# Shaping a minibinder interface with phosphoribosyl-AMP cyclohydrolase

The target was phosphoribosyl-AMP cyclohydrolase.

Target sequence: MNIDFKKSNGLVPVIAQEYGTNEILMLGYMNKEAFDLTIETKIVHYFSRSKNRIWKKGEESGHIQKLIDLRVDCDEDTLLVIVEQVGNTACHTGAKSCFYRSYFEDNKQT

Starting minibinder sequence: SLAEIREGRREREISRRVLFRRMAELKEEEGVDDPNMTPEEFAEYLKRSGSPYAIQFRASYEFYQRAVAEGEAAEAAFLNQ

This is the structural model for those sequences.
């Protein structure tokens, strides 16, 4: 399997999806080294663009993402990680998914 | 605890392996054949040469350094019980 890290300055976007429910949990990024760490540990590691740093997901909270499967898109420049989300909390806000704000629901009563 | 020390050692071993494999790959791509170059020296080489990999390799090196530092701190705390 080939992954094109060169297209976006060494980074690929990564969608995390919960195993079993197919819920979309978050979007992150990996460089080659974060990808290799993820494969070898079976724990998802991301690259922080703001801090220029690799980080193990959940290293402070314990809410790690255990890797079940990893898929690449047809253009080889985007990853899907299928994970068991420890603690049922993927978002730093405490939510299960980072995608919990709904534009239409939040604006329903204007 | 002893479980935390074992997990830290495993993480350090994996991060070290990832770092040194990546260094070997990038050395081959960059045409660097110095077998004694340390990861820190190679990170500086990439920065000075303007390599597109400079930030990414430095990040891998720093991740490994953090894993080492955390492991040493956990072992020191255990010995102070």
């Amino acid at each position: 399997m080939n992954i094109d890290f060169k297209k976006s300055n060494g980074l690929v976007p990564v969608i995390a999806q919960e195993y079993g429910t197919n819920e979309i949990l978050m979007l992150g990024y990996m460089n080659k080294e974060a990808f290799d760490l993820t494969i070898e540990t079976k724990i998802v590691h991301y690259f922080s663009r703001s801090k220029n740093r690799i980080w193990k997901k959940g290293e402070e909270s314990g809410h790690i993402q255990k890797l079940i499967d990893l898929r690449v898109d047809c253009d080889e420049d985007t990853l899907l990680v299928i994970v068991e989300q420890v603690g049922n909390t993927a978002c730093h806000t405490g939510a299960k998914s980072c995608f919990y704000r709904s534009y239409f629901e939040d604006n329903k009563q204007t | 605890s002893l479980a935390e020390i074992r997990e830290g050692r495993r993480e350090r071993e994996i991060s070290r392996r990832v770092l040194f494999r990546r260094m070997a790959e990038l050395k081959e791509e960059e045409g660097v054949d110095d077998p004694n170059m340390t990861p820190e020296e190679f990170a500086e080489y990439l920065k000075r040469s303007g390599s597109p990999y400079a930030i990414q390799f430095r990040a891998s090196y720093e991740f490994y350094q953090r894993a080492v530092a955390e492991g040493e701190a956990a072992e020191a705390a255990f010995l102070n019980q």

All structures and binding outcomes here are predictions from modelled interfaces, not measurements.

## Helix 3 and the contacts around target K56

Introducing A67E into the binder sharply lowered its predicted affinity. A67, on the binder's helix 3, had no steady contact with the target, and the glutamate variant could not be placed reliably. A larger, charged side chain may have disturbed the binder itself, but the contacts gave no explanation. The starting design remained the current lead.

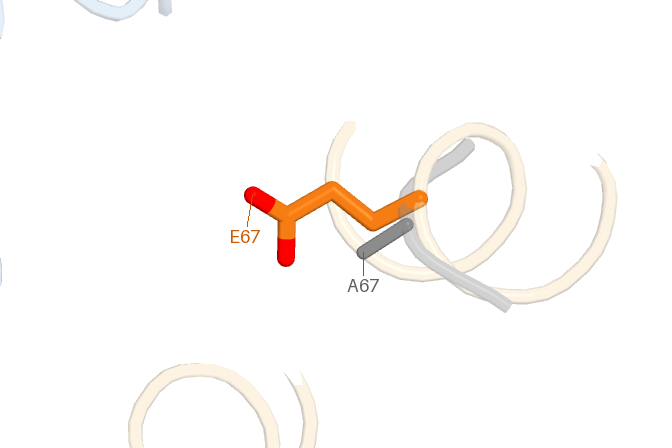
A67E laid onto the earlier pose, with the old side chain gray, the new one orange, and no target residue (blue in these close-ups) near enough to draw. These views use one predicted model apiece and draw its polar contacts as dashes; the description keeps to bonds found in a majority of the models.

Predicted binding after Y53N remained comparable to that of the current lead. The helix 3 tyrosine only grazed target K6, and the smaller asparagine made no lasting contact, so the ring apparently contributed little in this pose. The substitution was not kept.

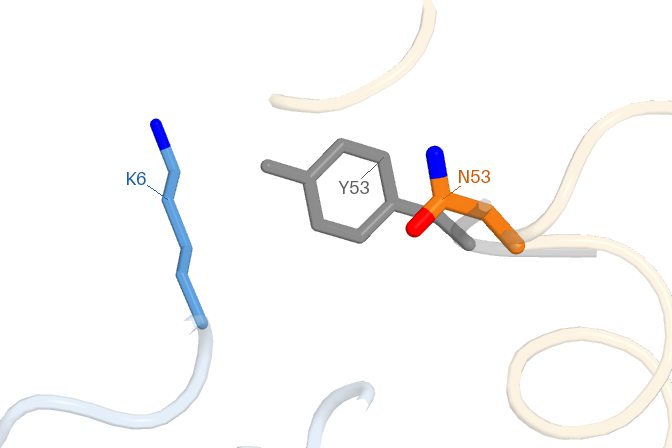
Y53N beside target K6.

For E11Q, modelled affinity was severely compromised. E11, on helix 1, had formed a salt bridge with target K56. Glutamine has a similar shape without the charge, and the variant had no trustworthy pose. Losing the ion pair with nothing to compensate may have been the cause, though this did not show that the position required an acid.

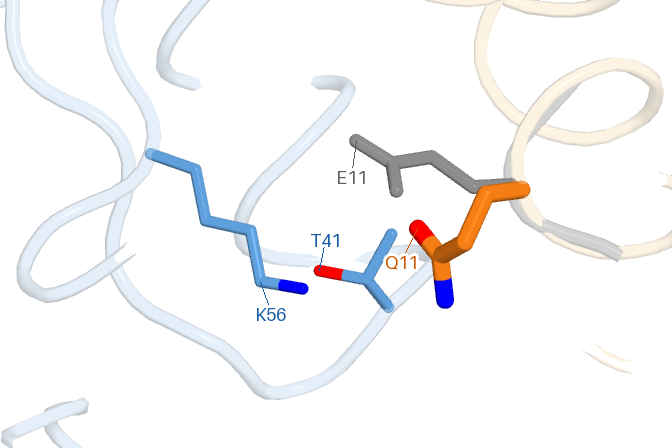
E11Q laid onto the earlier pose, with target T41 and K56.

Expected affinity after F63E stood far below that of the current lead. The helix 3 phenylalanine had rested against target L37, H45 and I54, and with glutamate the binding mode became uncertain. This largely nonpolar patch probably suited a broad ring much better than a carboxylate, which is costly to remove from water.

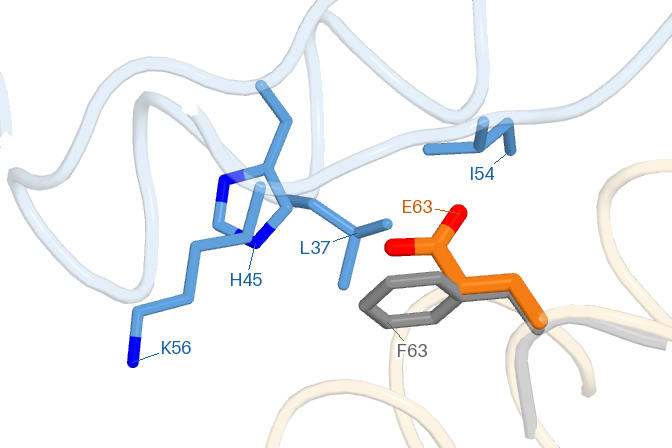
F63E laid onto the earlier pose, with target L37, H45, I54 and K56.

## The target's N31–T41 stretch and nearby N52

Introducing E11L+V32I+Q56S raised the binder's predicted affinity. L11 gave up the salt bridge to target K56 without gaining a steady partner, and loop position 32 stayed clear of the target. On helix 3, Q56 had hydrogen-bonded to target N31 and lain against N31 and F47. The shorter serine left F47 but stayed against N31, now with a backbone hydrogen bond.

Elsewhere, binder R10 bonded to the backbone of target E40, and binder P52 and Y53 met target N9 and G10. Binder V18 lost target L37, and binder R22 lost its salt bridge to target E33. No single substitution could be credited, but the K56 ion pair was evidently dispensable in this combination. All three were carried forward in the new current lead.

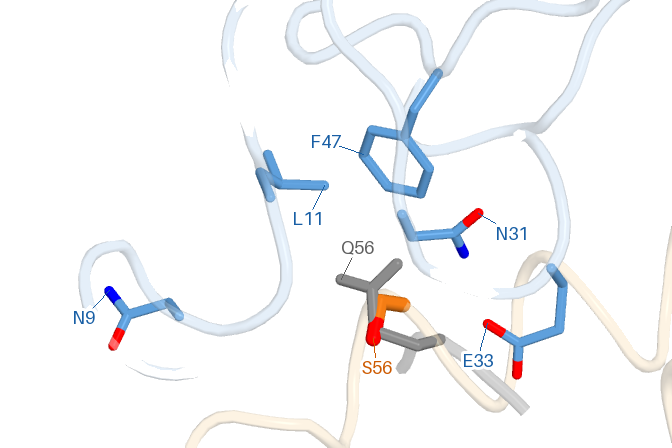
Q56S with target N9, L11, N31, E33 and F47.

Modelled binding after I14R deteriorated greatly. I14, on helix 1, had leaned on target E40, and the arginine variant found no dependable pose. Although arginine can pair with glutamate, a compact nonpolar side chain seemed to fit this spot better than a long, charged one.

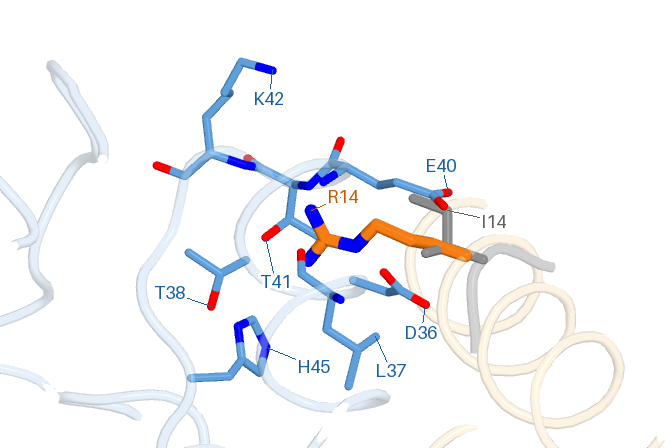
I14R laid onto the earlier pose, with target D36, L37, T38, E40, T41, K42 and H45.

For I55L, predicted affinity was compromised. The helix 3 isoleucine had nestled against target N52, whereas the leucine variant could not be positioned with confidence. The two are isomers, so the loss pointed to shape: isoleucine branches at the β-carbon, next to the backbone, and leucine one carbon farther out.

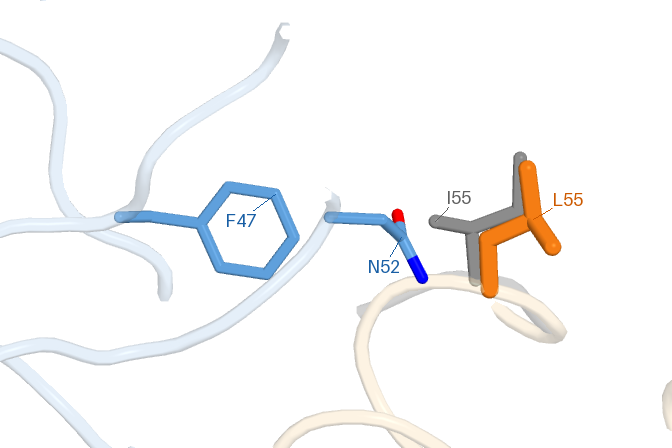
I55L with target F47 and N52.

Computed affinity after S15I stood above that of the current lead. The helix 1 serine had hardly reached target L37, but isoleucine packed against it, and binder V18 regained its own contact there. Covering this leucine with nonpolar side chains probably outweighed the losses, namely binder R10's hydrogen bond, P52's contact with target N9 and F63's with target H45. Binder E70 also came near the like-charged target E59. S15I joined the current lead.

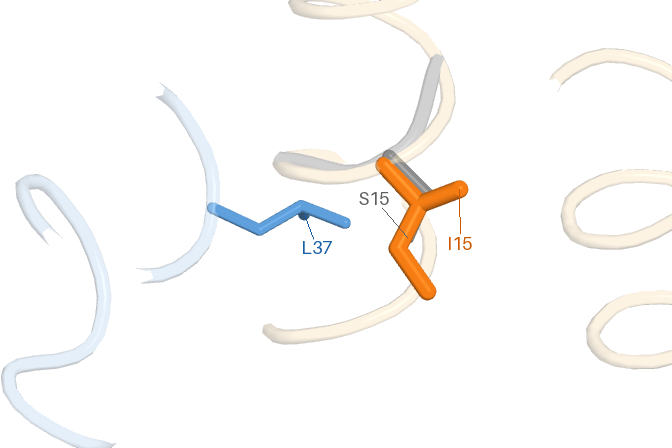
S15I beside target L37.

Introducing I14R into this updated binder lowered its predicted affinity. Isoleucine had touched both target E40 and T41. Arginine formed a salt bridge with E40 but left T41, and the neighboring binder I15 came off target L37. Binder P52 regained target N9, while binder R21 approached the similarly positive target K32. The new ion pair apparently did not repay the lost packing, and I14 stayed.

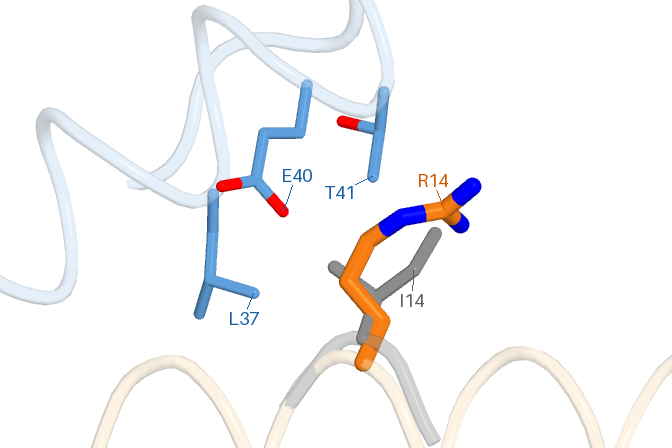
I14R with target L37, E40 and T41.

## Helix 3 and the loop before it

Predicted binding after I15K+S60Y+F63Y deteriorated steeply. K15 still lay on target L37, and Y63 kept the phenylalanine's contacts with target L37 and I54. On helix 3, Y60 gave up serine's hydrogen bonds to target N31 and E33, and packed against E33 and I54.

Binder V18 lost target E33 and L37, and binder Y53 lost target K6. Binder R22 recovered its salt bridge to target E33 but neared target K32, while binder E25 neared target D36, both like-charge pairings. Extra bulk and polar groups around the nonpolar patch may have spoiled the fit, though the three effects could not be separated.

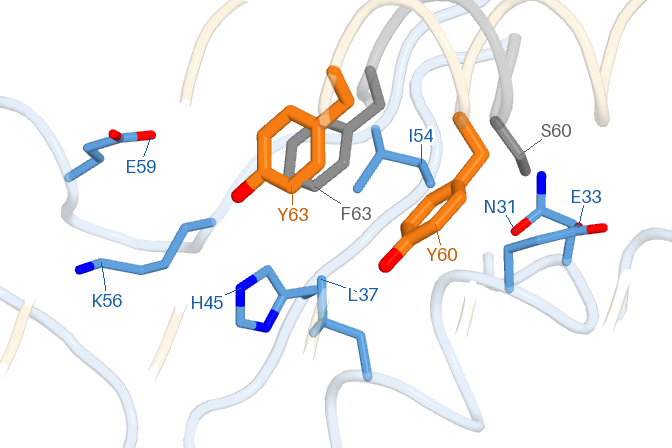
F63Y and S60Y with target N31, E33, L37, H45, I54, K56 and E59.

For P52I, expected affinity was essentially unaltered. The loop proline had only brushed target N9 and G10. Isoleucine reached target K6 as binder Y53 lost it, which looked like an even exchange. The current lead kept its proline.

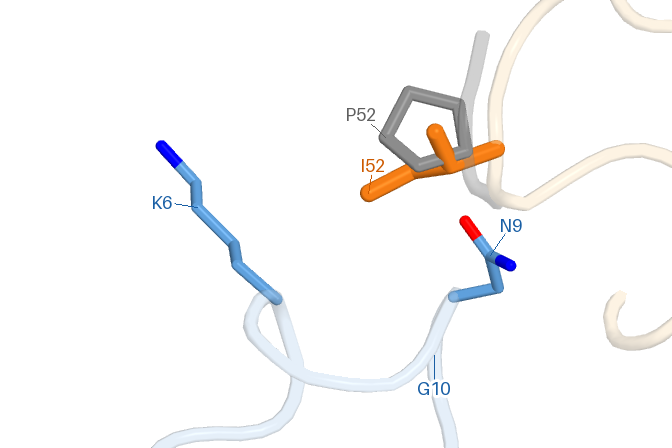
P52I with target K6, N9 and G10.

Modelled affinity after S56Q stood far below that of the current lead. Restoring glutamine replaced serine's contacts at target N31 with a hydrogen bond to the backbone of target N9 and packing on G10 and F47. Binder L11 gained target T41, F63 regained target H45 and R22 paired with target E33, while binder Y53 left target K6 and E70 moved away from target E59.

Despite the added contacts, the longer side chain seemed to seat the helix less favorably. This reversal isolated position 56 and supported serine in this background.

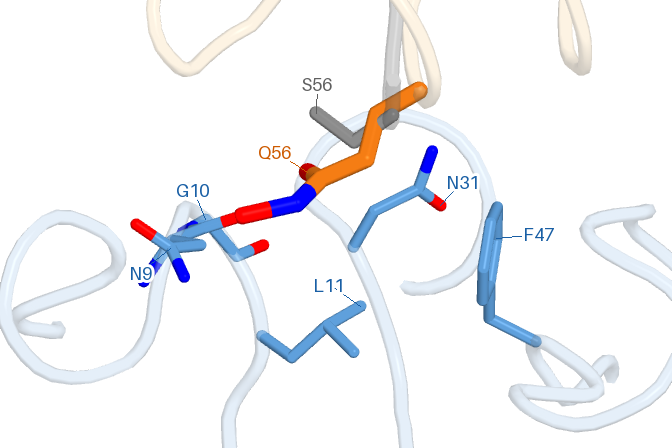
S56Q with target N9, G10, L11, N31 and F47.

Introducing Y53R lowered the binder's predicted affinity. In the current lead, the tyrosine lay against target K6 and G10, whereas arginine held no steady contact. Binder S56 traded its backbone bond and packing at target N31 for other hydrogen bonds to N31 and E33. Binder S60 lost its bond to target N31, and binder R22 paired with target E33. Since asparagine had been tolerated earlier, the cost may have come from placing a positive charge near target K6, or from losing a ring that now packed more closely.

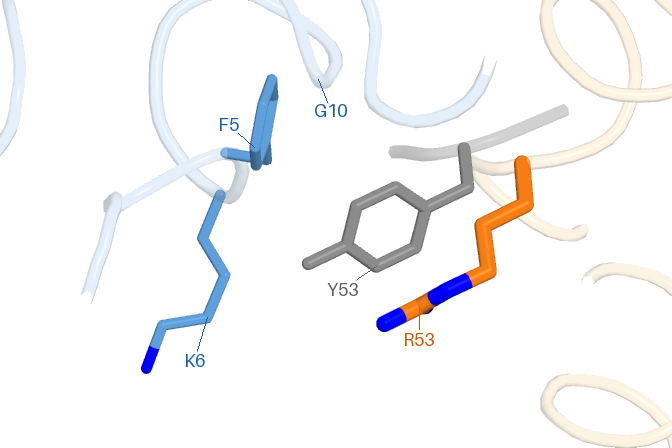
Y53R with target F5, K6 and G10.

Computed binding after P52Y+F57N+E70P deteriorated drastically, and no reliable complex emerged. Binder P52 had skimmed target N9 and G10, F57 had skimmed target E33, and E70 had sat near the like-charged target E59. Proline at 70 could have disrupted helix 3, and asparagine at 57 could have weakened the binder's own packing, but neither these nor the loop tyrosine could be singled out.

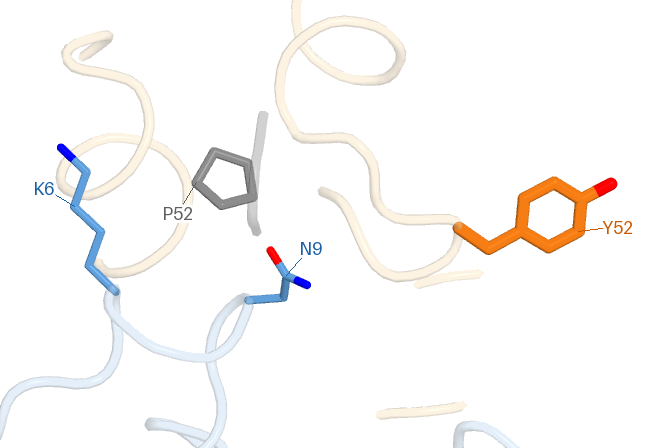
P52Y laid onto the earlier pose, with target K6 and N9.

For S56N, predicted affinity was heavily compromised. Asparagine stayed against target N31 but lost serine's backbone hydrogen bond there, bonding instead to the backbone of target N9. The surrounding contacts shifted just as they had with glutamine. Two amides giving the same result suggested that this position favored a smaller side chain.

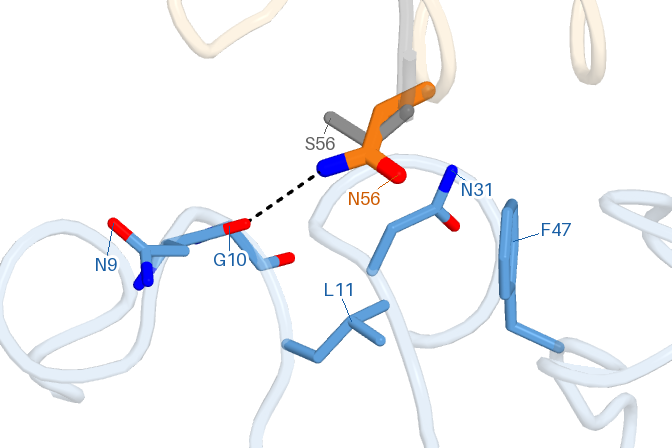
S56N with target N9, G10, L11, N31 and F47.

Expected affinity after S60L stood above that of the current lead. Serine had hydrogen-bonded to target N31 and E33. Leucine gave up both bonds, kept the packing on E33 and reached target L37 and I54, the patch also covered by binder F63. Binder L11 settled onto target T41 and I43, and binder V18 moved from target E33 to E40, while binder R21 lost its salt bridge to target D36 and Y53 left target K6.

Burying more nonpolar surface was probably worth more than the polar contacts, for which water competes. The bulkier tyrosine, tried only in combination, had not reached L37. S60L was carried into the current lead.

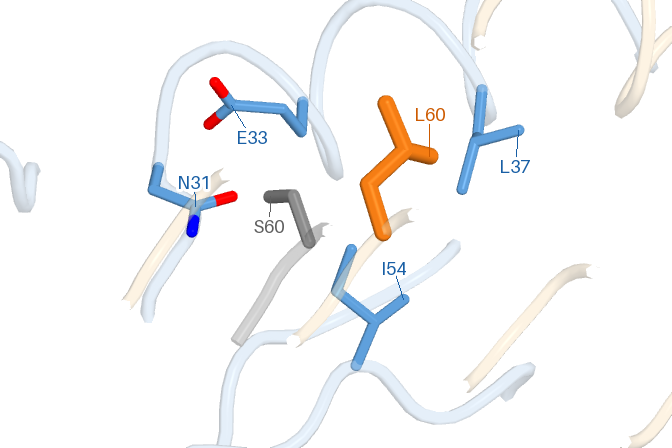
S60L with target N31, E33, L37 and I54.

## The margins of the interface

Introducing L19F into the binder greatly lowered its predicted affinity. L19, on helix 1, had no stable target partner, yet the phenylalanine variant lacked a credible pose. The contacts did not account for this, although a larger ring might have crowded the binder's own helices.

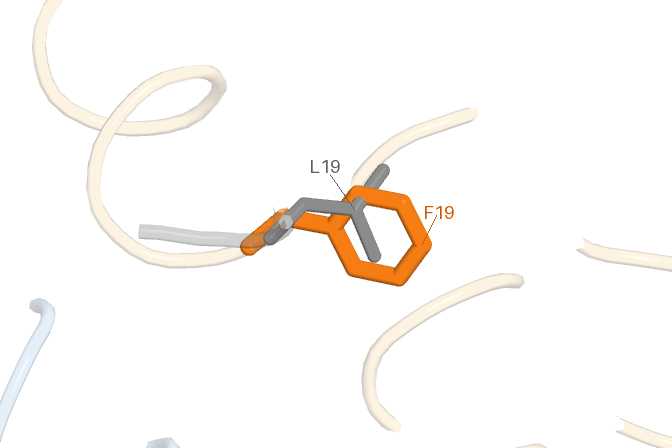
L19F laid onto the earlier pose, with no target residue near enough to draw.

Modelled binding after I55T remained comparable. Threonine rested on target N52 as isoleucine had. Both are β-branched, unlike leucine, which supported the idea that shape mattered more here than hydrophobicity. The current lead retained I55.

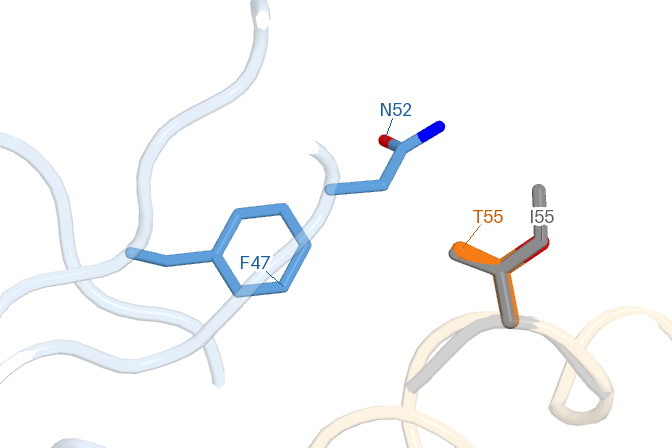
I55T with target F47 and N52.

For G8A, computed affinity was about unchanged. Neither residue at this helix 1 position engaged the target steadily. Alanine generally favors a helix more than glycine does, but no benefit appeared, and the substitution was not adopted.

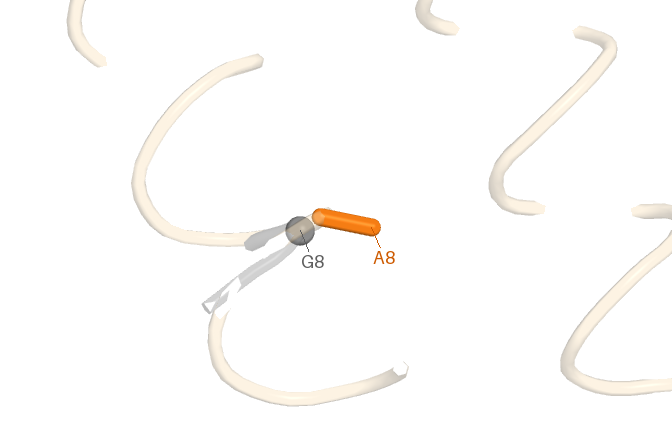
G8A, with no target residue near enough to draw.

## The interface as a whole

The best design carried E11L+S15I+V32I+Q56S+S60L. Its interface was modelled with confidence, and its predicted binding was far better than that of the starting design.

Final sequence: SLAEIREGRRLREIIRRVLFRRMAELKEEEGIDDPNMTPEEFAEYLKRSGSPYAISFRALYEFYQRAVAEGEAAEAAFLNQ

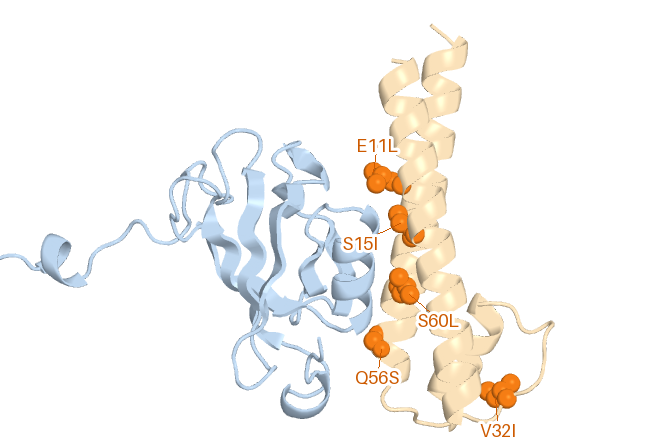
The whole final complex, with the target pale blue, the binder pale orange and the side chains that differ from the start as orange spheres.

The predictions favored nonpolar coverage of target L37 and its surroundings from two helices. On the binder's helix 1, aliphatic I15 and V18 covered L37, I14 lay on target E40 and T41, and L11 reached target T41 and I43. On helix 3, leucine at 60 and the aromatic F63 shared target L37 and I54, with F63 extending to H45.

Arginines supplied the polar contacts around this patch, although substitutions never tested them. Binder R17 and R21 paired with target E40, R22 paired with target E33, and R66 bonded to the backbone of target I54. Two like-charge approaches remained, binder E25 near target D36 and binder R66 near target R53.

The models also preferred a β-branched residue at binder position 55, against target N52, and a small serine at 56, even though that serine held no steady contact in the final complex. They disfavored charge at 14 and 63, amides in place of S56, arginine at 53, and the larger residues tried at 19 and 67, away from direct contact. Overall, the predictions favored well-fitted nonpolar side chains over the L37 and I54 patch, even at the cost of hydrogen bonds or a salt bridge.